Sequence swaps in a minibinder directed at a Pseudomonas DUF6957 family protein

Target, a Pseudomonas DUF6957 family protein or one domain of it: MGKLRRLVIEAAIIVRGWLWIDLDVTEAQRVELEKTRRQPAIIYAHTVIYDSARRWDVGDFVRTSPLYRFDEGFLFKTLNSIYVLLGDGVRKRAALETVGRIF

Starting binder, 84 residues: PRESYESEEEKRERLSEGLQELRELLRGSPRKRAAFQAFAEEFAKDAGEYGGLAELADIDNMSDEEFARVIEKLVRQIARRRAQ

In silico complex, binder last:
């Protein structure tokens, strides 16, 4: 049973030009994600508007870790970061080998 | 990080356009505005530096500059736990 207070958020990133990818994962991968209450989805975003941790320059590409919680249609939360999704995005499904390794 | 050859002016313009897009998103949906603000409040309370977050309640009356400052403050509050 995960609580919001158990998350240690290290960064808040505002992005546009994002692609939501639902991942085709193996049963073993699904089990590992479930241990941390994560779901097999990630975001690729081509444009970083703002990064509170200043790890990324404006305009940098970002690829997220797997989804922990998605709120109100625009707040994509991972275990350690939150991505504010601006504008319309694209959603598709892809295999892990297509998008690179997540684990 | 990825290399970028944007000028500083181009970066500033993209930031301004992105913030305006965020403002329109939050202005168009009180539920999203409330969720964004409540999210920032939750992390501010954990850091022990809670201030009222009613700042977004007046979003319709803010200048673009005021909105940018409010967003920067809220985003920095979210990330404060990383700073040493």
């Amino acid at each position: 049973m995960g609580k919001l207070r158990r998350l240690v958020i290290e960064a808040a990133i505002i992005v546009r030009g994002w692609l939501w990818i639902d991942l085709d994962v193996t049963e073993a991968q699904r089990v590992e994600l479930e241990k941390t209450r994560r779901q097999p989805a990630i975001i690729y975003a081509h444009t970083v508007i703002y990064d509170s941790a200043r790890r990324w320059d404006v305009g940098d590409f970002v690829r997220t870790s797997p989804l922990y919680r998605f709120d109100e249609g625009f707040l994509f939360k991972t275990l350690n970061s939150i991505y504010v999704l601006l504008g319309d995005g694209v959603r598709k499904r892809a295999a892990l080998e297509t998008v690179g390794r997540i684990f | 990080p990825r290399e970028s050859y944007e000028s500083e002016e181009e970066k500033r313009e993209r930031l301004s356009e992105g913030l305006q897009e965020l403002r329109e998103l939050l202005r168009g949906s009180p539920r999203k505005r409330a969720a964004f603000q409540a999210f920032a409040e939750e992390f501010a309370k954990d850091a022990g530096e809670y201030g009222g977050l009613a700042e977004l309640a007046d979003i319709d009356n803010m200048s673009d500059e005021e909105f940018a400052r409010v967003i920067e403050k809220l985003v920095r509050q979210i990330a404060r736990r990383r700073a040493q």

The site lies largely on target strands, where I49, Y50, F74, I82 and V84, with the loop residue L86, offer a mostly nonpolar surface accompanied by the charged R16 and E72. The starting binder meets it with helices 1, 2 and 4. All structures and effects of sequence changes are computed rather than measured. Each candidate is made from, and compared with, the best design so far, called the parent.

The first candidate combines K to Y at position 32, F to L at position 36 and F to D at position 43, and is disfavored by the calculation. In the parent's helix 2, K32 lies against target E72 and F74, F36 against target F74 and V84, and F43 against target I9. The candidate cannot be placed reliably on the target. Lost aromatic packing may contribute, but no swap is isolated.

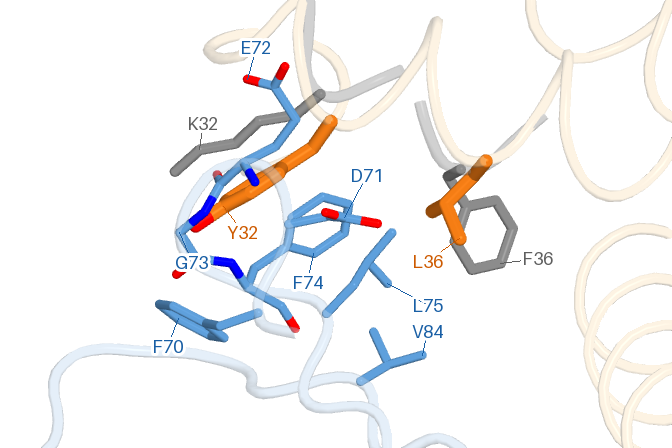
K to Y at position 32 and F to L at position 36, overlaid on the parent's pose near target E72, F74 and V84, with old side chains gray, new ones orange and target residues blue. These views use one predicted model apiece and draw its polar contacts as dashes; some don't hold up in repeat predictions, and the text doesn't count them.

Swapping E to K at position 42, A to I at position 79 and R to Q at position 82 is predicted to impair binding. A79 in helix 4 sits against target S52, while binder E42 and R82 only graze target R5 and E10, respectively. A branched isoleucine might crowd the serine, though no dependable pose is available to show this.

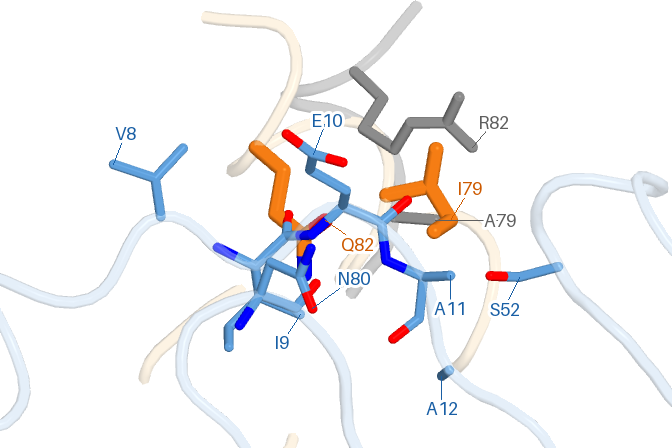
A to I at position 79 and R to Q at position 82, overlaid on the parent's pose near target E10 and S52.

R to K at position 2 is predicted to be tolerated, with no clear gain, so the parent stays. This loop residue keeps its positive charge and loses only a marginal contact with target H46. Elsewhere, binder K32 gains a hydrogen bond to the backbone of target E72.

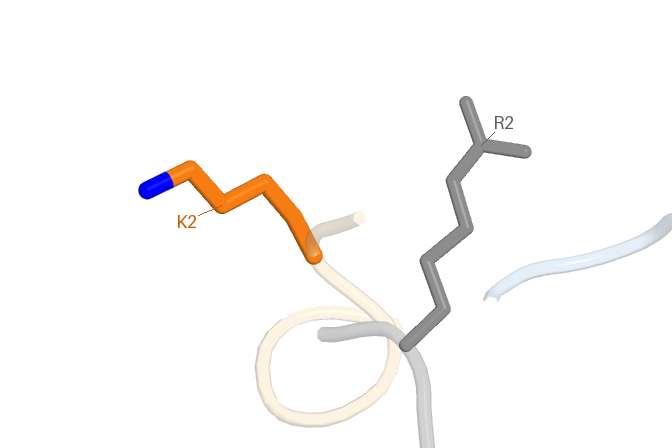
R to K at position 2, with the parent overlaid on the new pose.

E to S at position 21 is inferior by the score. E21 in helix 1 forms a salt bridge with target R16, touches target L86 and hydrogen-bonds to the backbone of target G87. Serine is uncharged and probably too short to reach these partners, although the candidate's placement is uncertain.

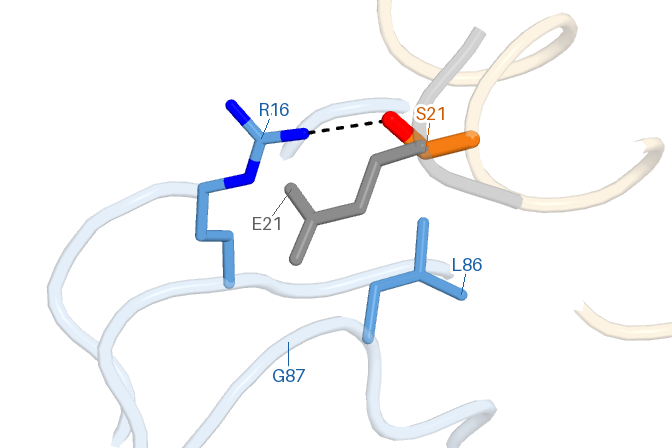
E to S at position 21, near target R16, L86 and G87.

The pair S to V at position 4 and K to T at position 32 is predicted to be damaging. Loop residue S4 has no stable contact, whereas binder K32 lies along target E72 and F74. No trustworthy pose emerges, but losing the long lysine beside a target acid seems the likelier cause.

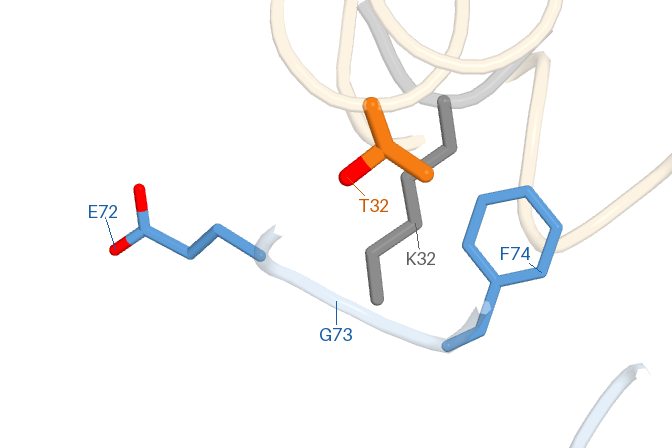
K to T at position 32, near target E72 and F74.

With F to V at position 36 and E to N at position 42, the candidate is disfavored, and its position on the target is unresolved. Valine probably cannot fill the space that the binder's ring occupies against target F74 and V84. Both new residues also suit a helix less well, so either could contribute.

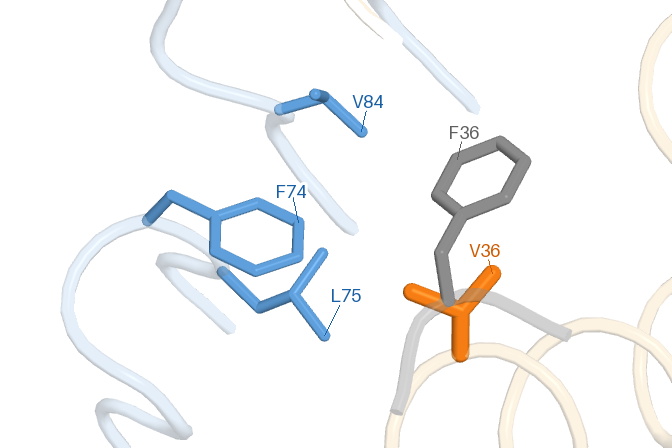
F to V at position 36, near target F74 and V84.

R to Q at position 14 with A to F at position 35 is predicted to impair binding. R14 in helix 1 stretches across target T47, I49 and V58 and hydrogen-bonds to the V58 backbone, while A35 in helix 2 abuts target E72. Glutamine may be too short or phenylalanine too bulky; without a reliable pose, both remain guesses.

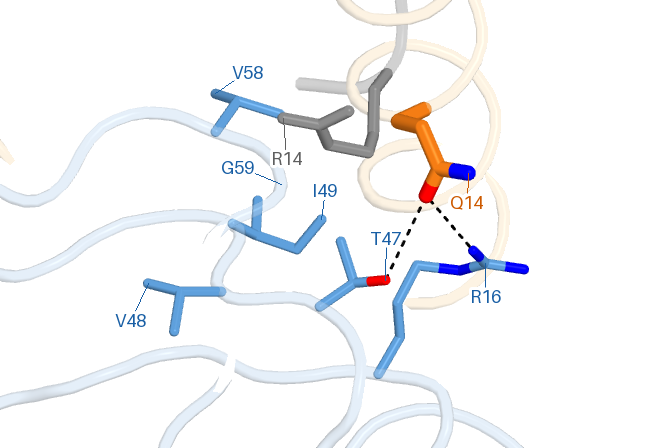
R to Q at position 14, near target T47, I49 and V58.

L to T at position 22 is disfavored by the calculation. The helix 1 leucine rests on target L86, and a smaller, partly polar threonine would presumably cover that nonpolar side chain less well. The modelled complex is too uncertain to confirm it.

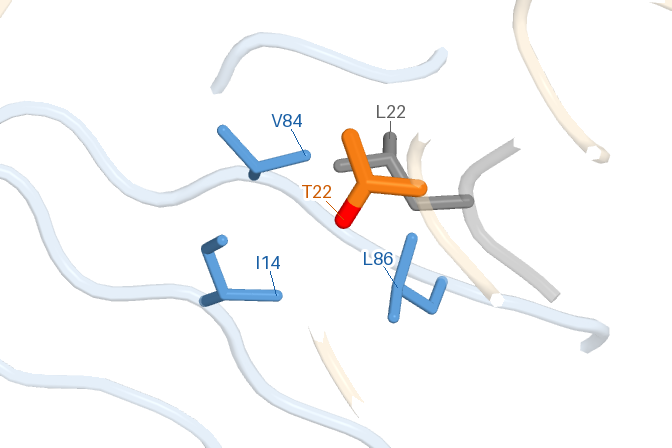
L to T at position 22, near target I14, V84 and L86.

E to Y at position 42 is predicted to be damaging and leaves the binder without a well-defined placement. E42 in helix 2 only brushes target R5, so the contacts do not explain the result. The starting design remains the parent.

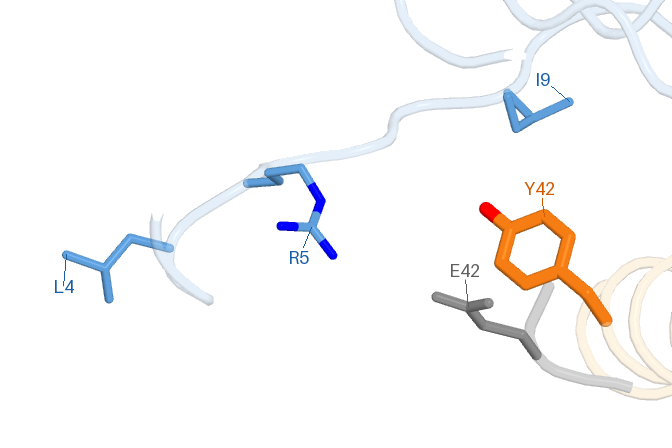
E to Y at position 42, near target L4, R5 and I9.

V to F at position 75 is strongly favored and gives the new parent. In helix 4, valine contacts target A12, Y50 and S52; phenylalanine keeps these and also reaches target I14, suggesting that the ring fills nonpolar space that valine leaves open. Binder R14 gains a hydrogen bond to the backbone of target V48, and binder I78 shifts from target A12 to A11.

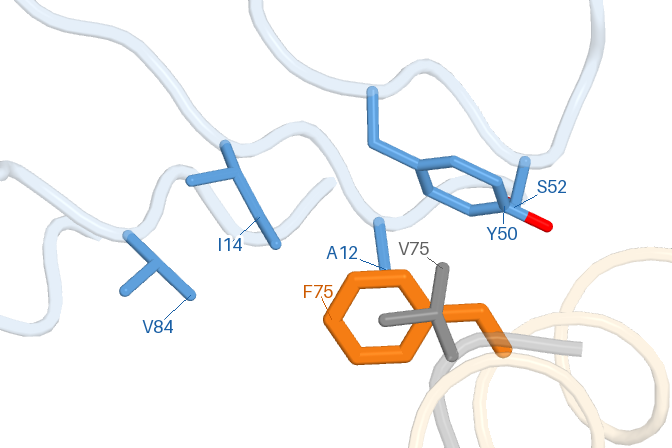
V to F at position 75, near target A12, I14, Y50 and S52.

The next candidate carries R to P at position 2, L to M at position 25 and R to D at position 76, and is superior by the score. All three swaps are kept. The flexible methionine in helix 1 retains leucine's contact with target F74 and extends to target L86. D76 in helix 4 hydrogen-bonds to target Y50, where arginine had no lasting partner, while position 2 makes no stable contact before or after. Either new interaction could account for the gain.

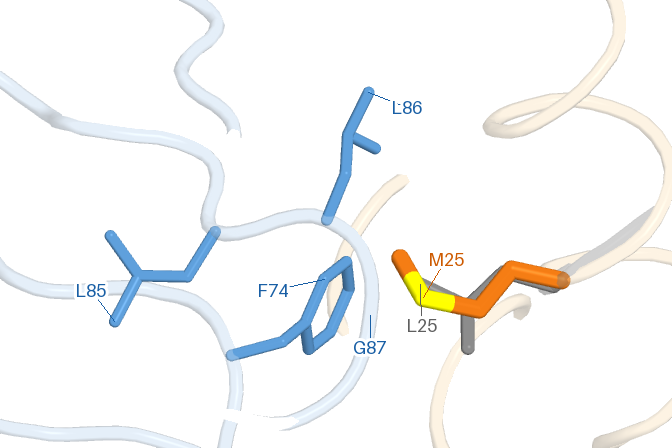
L to M at position 25, near target F74 and L86.

K to I at position 32 with A to Q at position 35 is predicted to be severely damaging. In the parent, these helix 2 residues meet target F74 and E72, respectively, and the candidate has no credible docked arrangement. Branching at 32 or extra bulk at 35 may disturb a close fit.

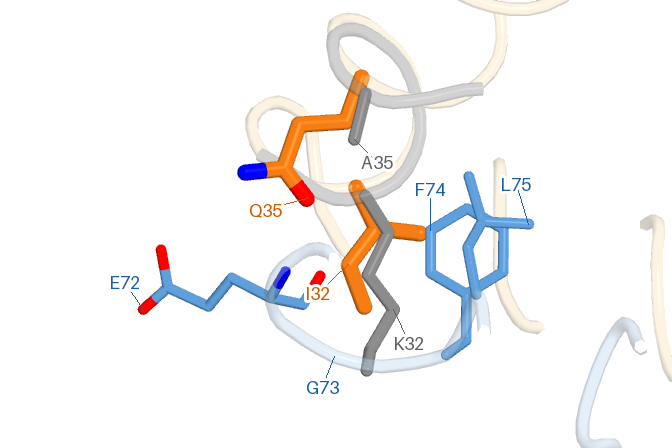
K to I at position 32 and A to Q at position 35, near target E72 and F74.

Together, S to N at position 4, K to R at position 11 and L to V at position 19 are inferior by the score. Binder positions 4 and 11 previously lack stable contacts; now N4 skims target V58 and G59, and R11 in helix 1 approaches the likewise positive target R54. V19 loses leucine's slight contact with target I14. Charge repulsion may outweigh gains elsewhere, which include a salt bridge from binder D46 to target R6.

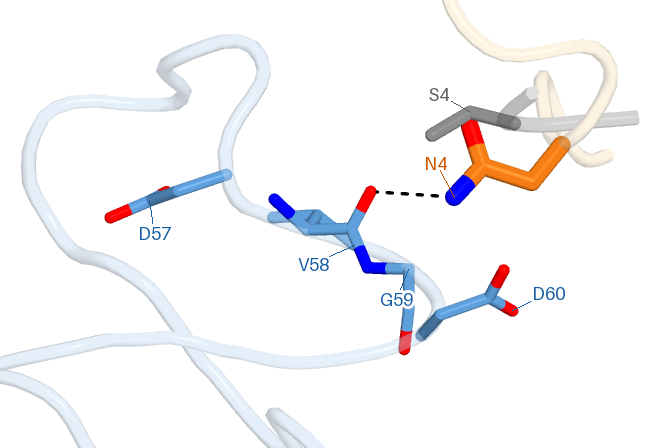
S to N at position 4, near target V58 and G59.

Combining S to V at position 4, R to W at position 14 and E to K at position 21 is strongly disfavored. Tryptophan lies against target R16, T47, I49 and V58, but lacks arginine's salt bridge to target D60 and hydrogen bond to the target V48 backbone. Binder K21 forfeits the salt bridge with target R16 and hardly reaches target L86, while position 4 stays unengaged. The added packing apparently cannot replace the lost polar interactions.

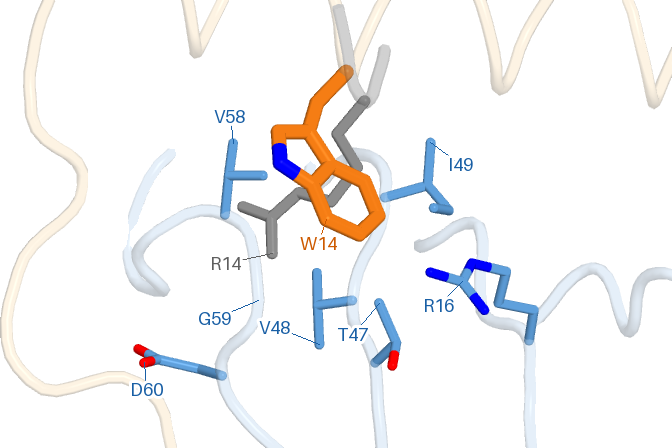
R to W at position 14, near target R16, I49, V58 and D60.

E to S at position 3 with R to A at position 82 is predicted to improve binding, and both swaps pass into the parent. Neither residue at loop position 3 engages the target steadily, and alanine in helix 4 touches target E10 as arginine did. The long side chain seems dispensable, but the contacts leave the gain unexplained.

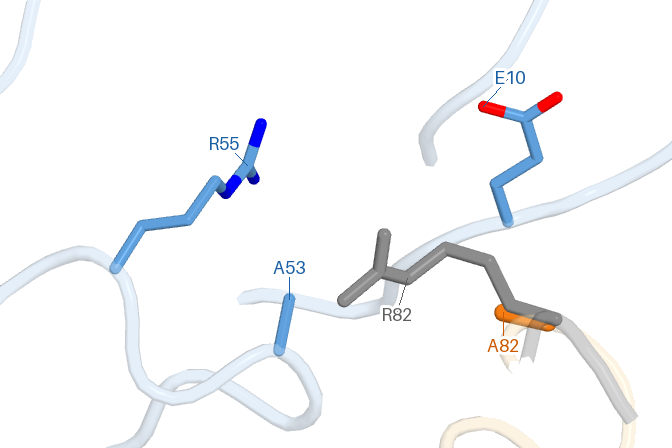
R to A at position 82, near target E10, A53 and R55.

P to N at position 1 with F to S at position 43 is predicted to be advantageous and is carried forward. N1 makes a faint new contact with target D60, and binder I78 gains packing against target E10. In this parent F43 has no consistent target contact, nor does the serine that replaces it. Removing an unused hydrophobic side chain may help, although the swaps are not separated.

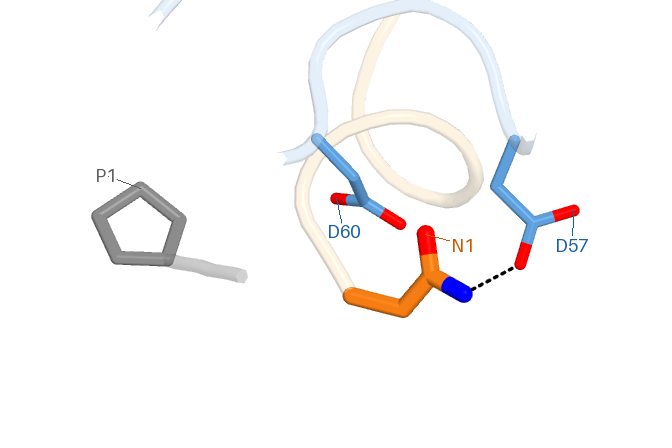
P to N at position 1, with the parent overlaid on the new pose near target D57 and D60.

F to S at position 39 with E to V at position 72 of the binder is predicted to impair binding greatly. In helix 2, serine exchanges the ring's packing against target I82 for a hydrogen bond to target K77. Binder V72 settles against target Y50, which glutamate only grazed. Other contacts rearrange: binder E42 gains a salt bridge with target R69, but binder K32, D46 and I71 lose interactions with target E72, R6 and Y50, respectively. Loss of the aromatic support plausibly shifts the interface.

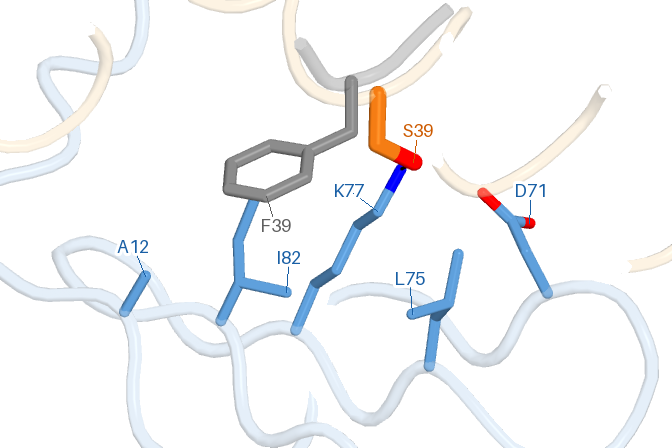
F to S at position 39, near target K77 and I82.

The best design overall is the remaining parent: NPSSYESEEEKRERLSEGLQELREMLRGSPRKRAAFQAFAEESAKDAGEYGGLAELADIDNMSDEEFARVIEKLFDQIARRAAQ

It carries N1, P2, S3, M25, S43, F75, D76 and A82, is far superior to the start by the score, and has a confidently predicted interface.

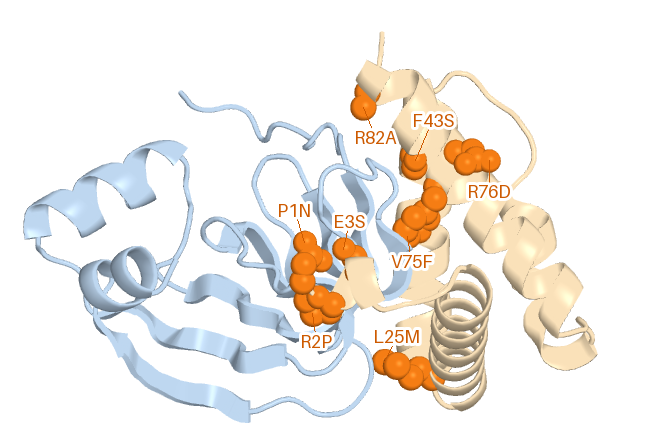
The final complex, with the target pale blue, the binder pale orange and side chains that differ from the start as orange spheres.

Against this target, the predictions favor broad nonpolar coverage. The clearest preference is for an aromatic ring at binder position 75, spanning target A12, I14, Y50 and S52. Binder L22, M25, L26 and F36 cover the patch formed by target F74, V84 and L86, and binder F39 covers target I82. Around this core, the calculation favors a long acid at position 21 for target R16, and the best design retains R14 along target T47 and I49, R31, K32 and a small A35 beside target E72, and D46 opposite target R6. Single swaps argue against small polar residues at 21 and 22 and against tyrosine at 42. Combined swaps suggest, less firmly, avoiding smaller side chains at 36 and 39, bulk at 35, replacement of R14 or K32, and positive charge close to target R16 or R54.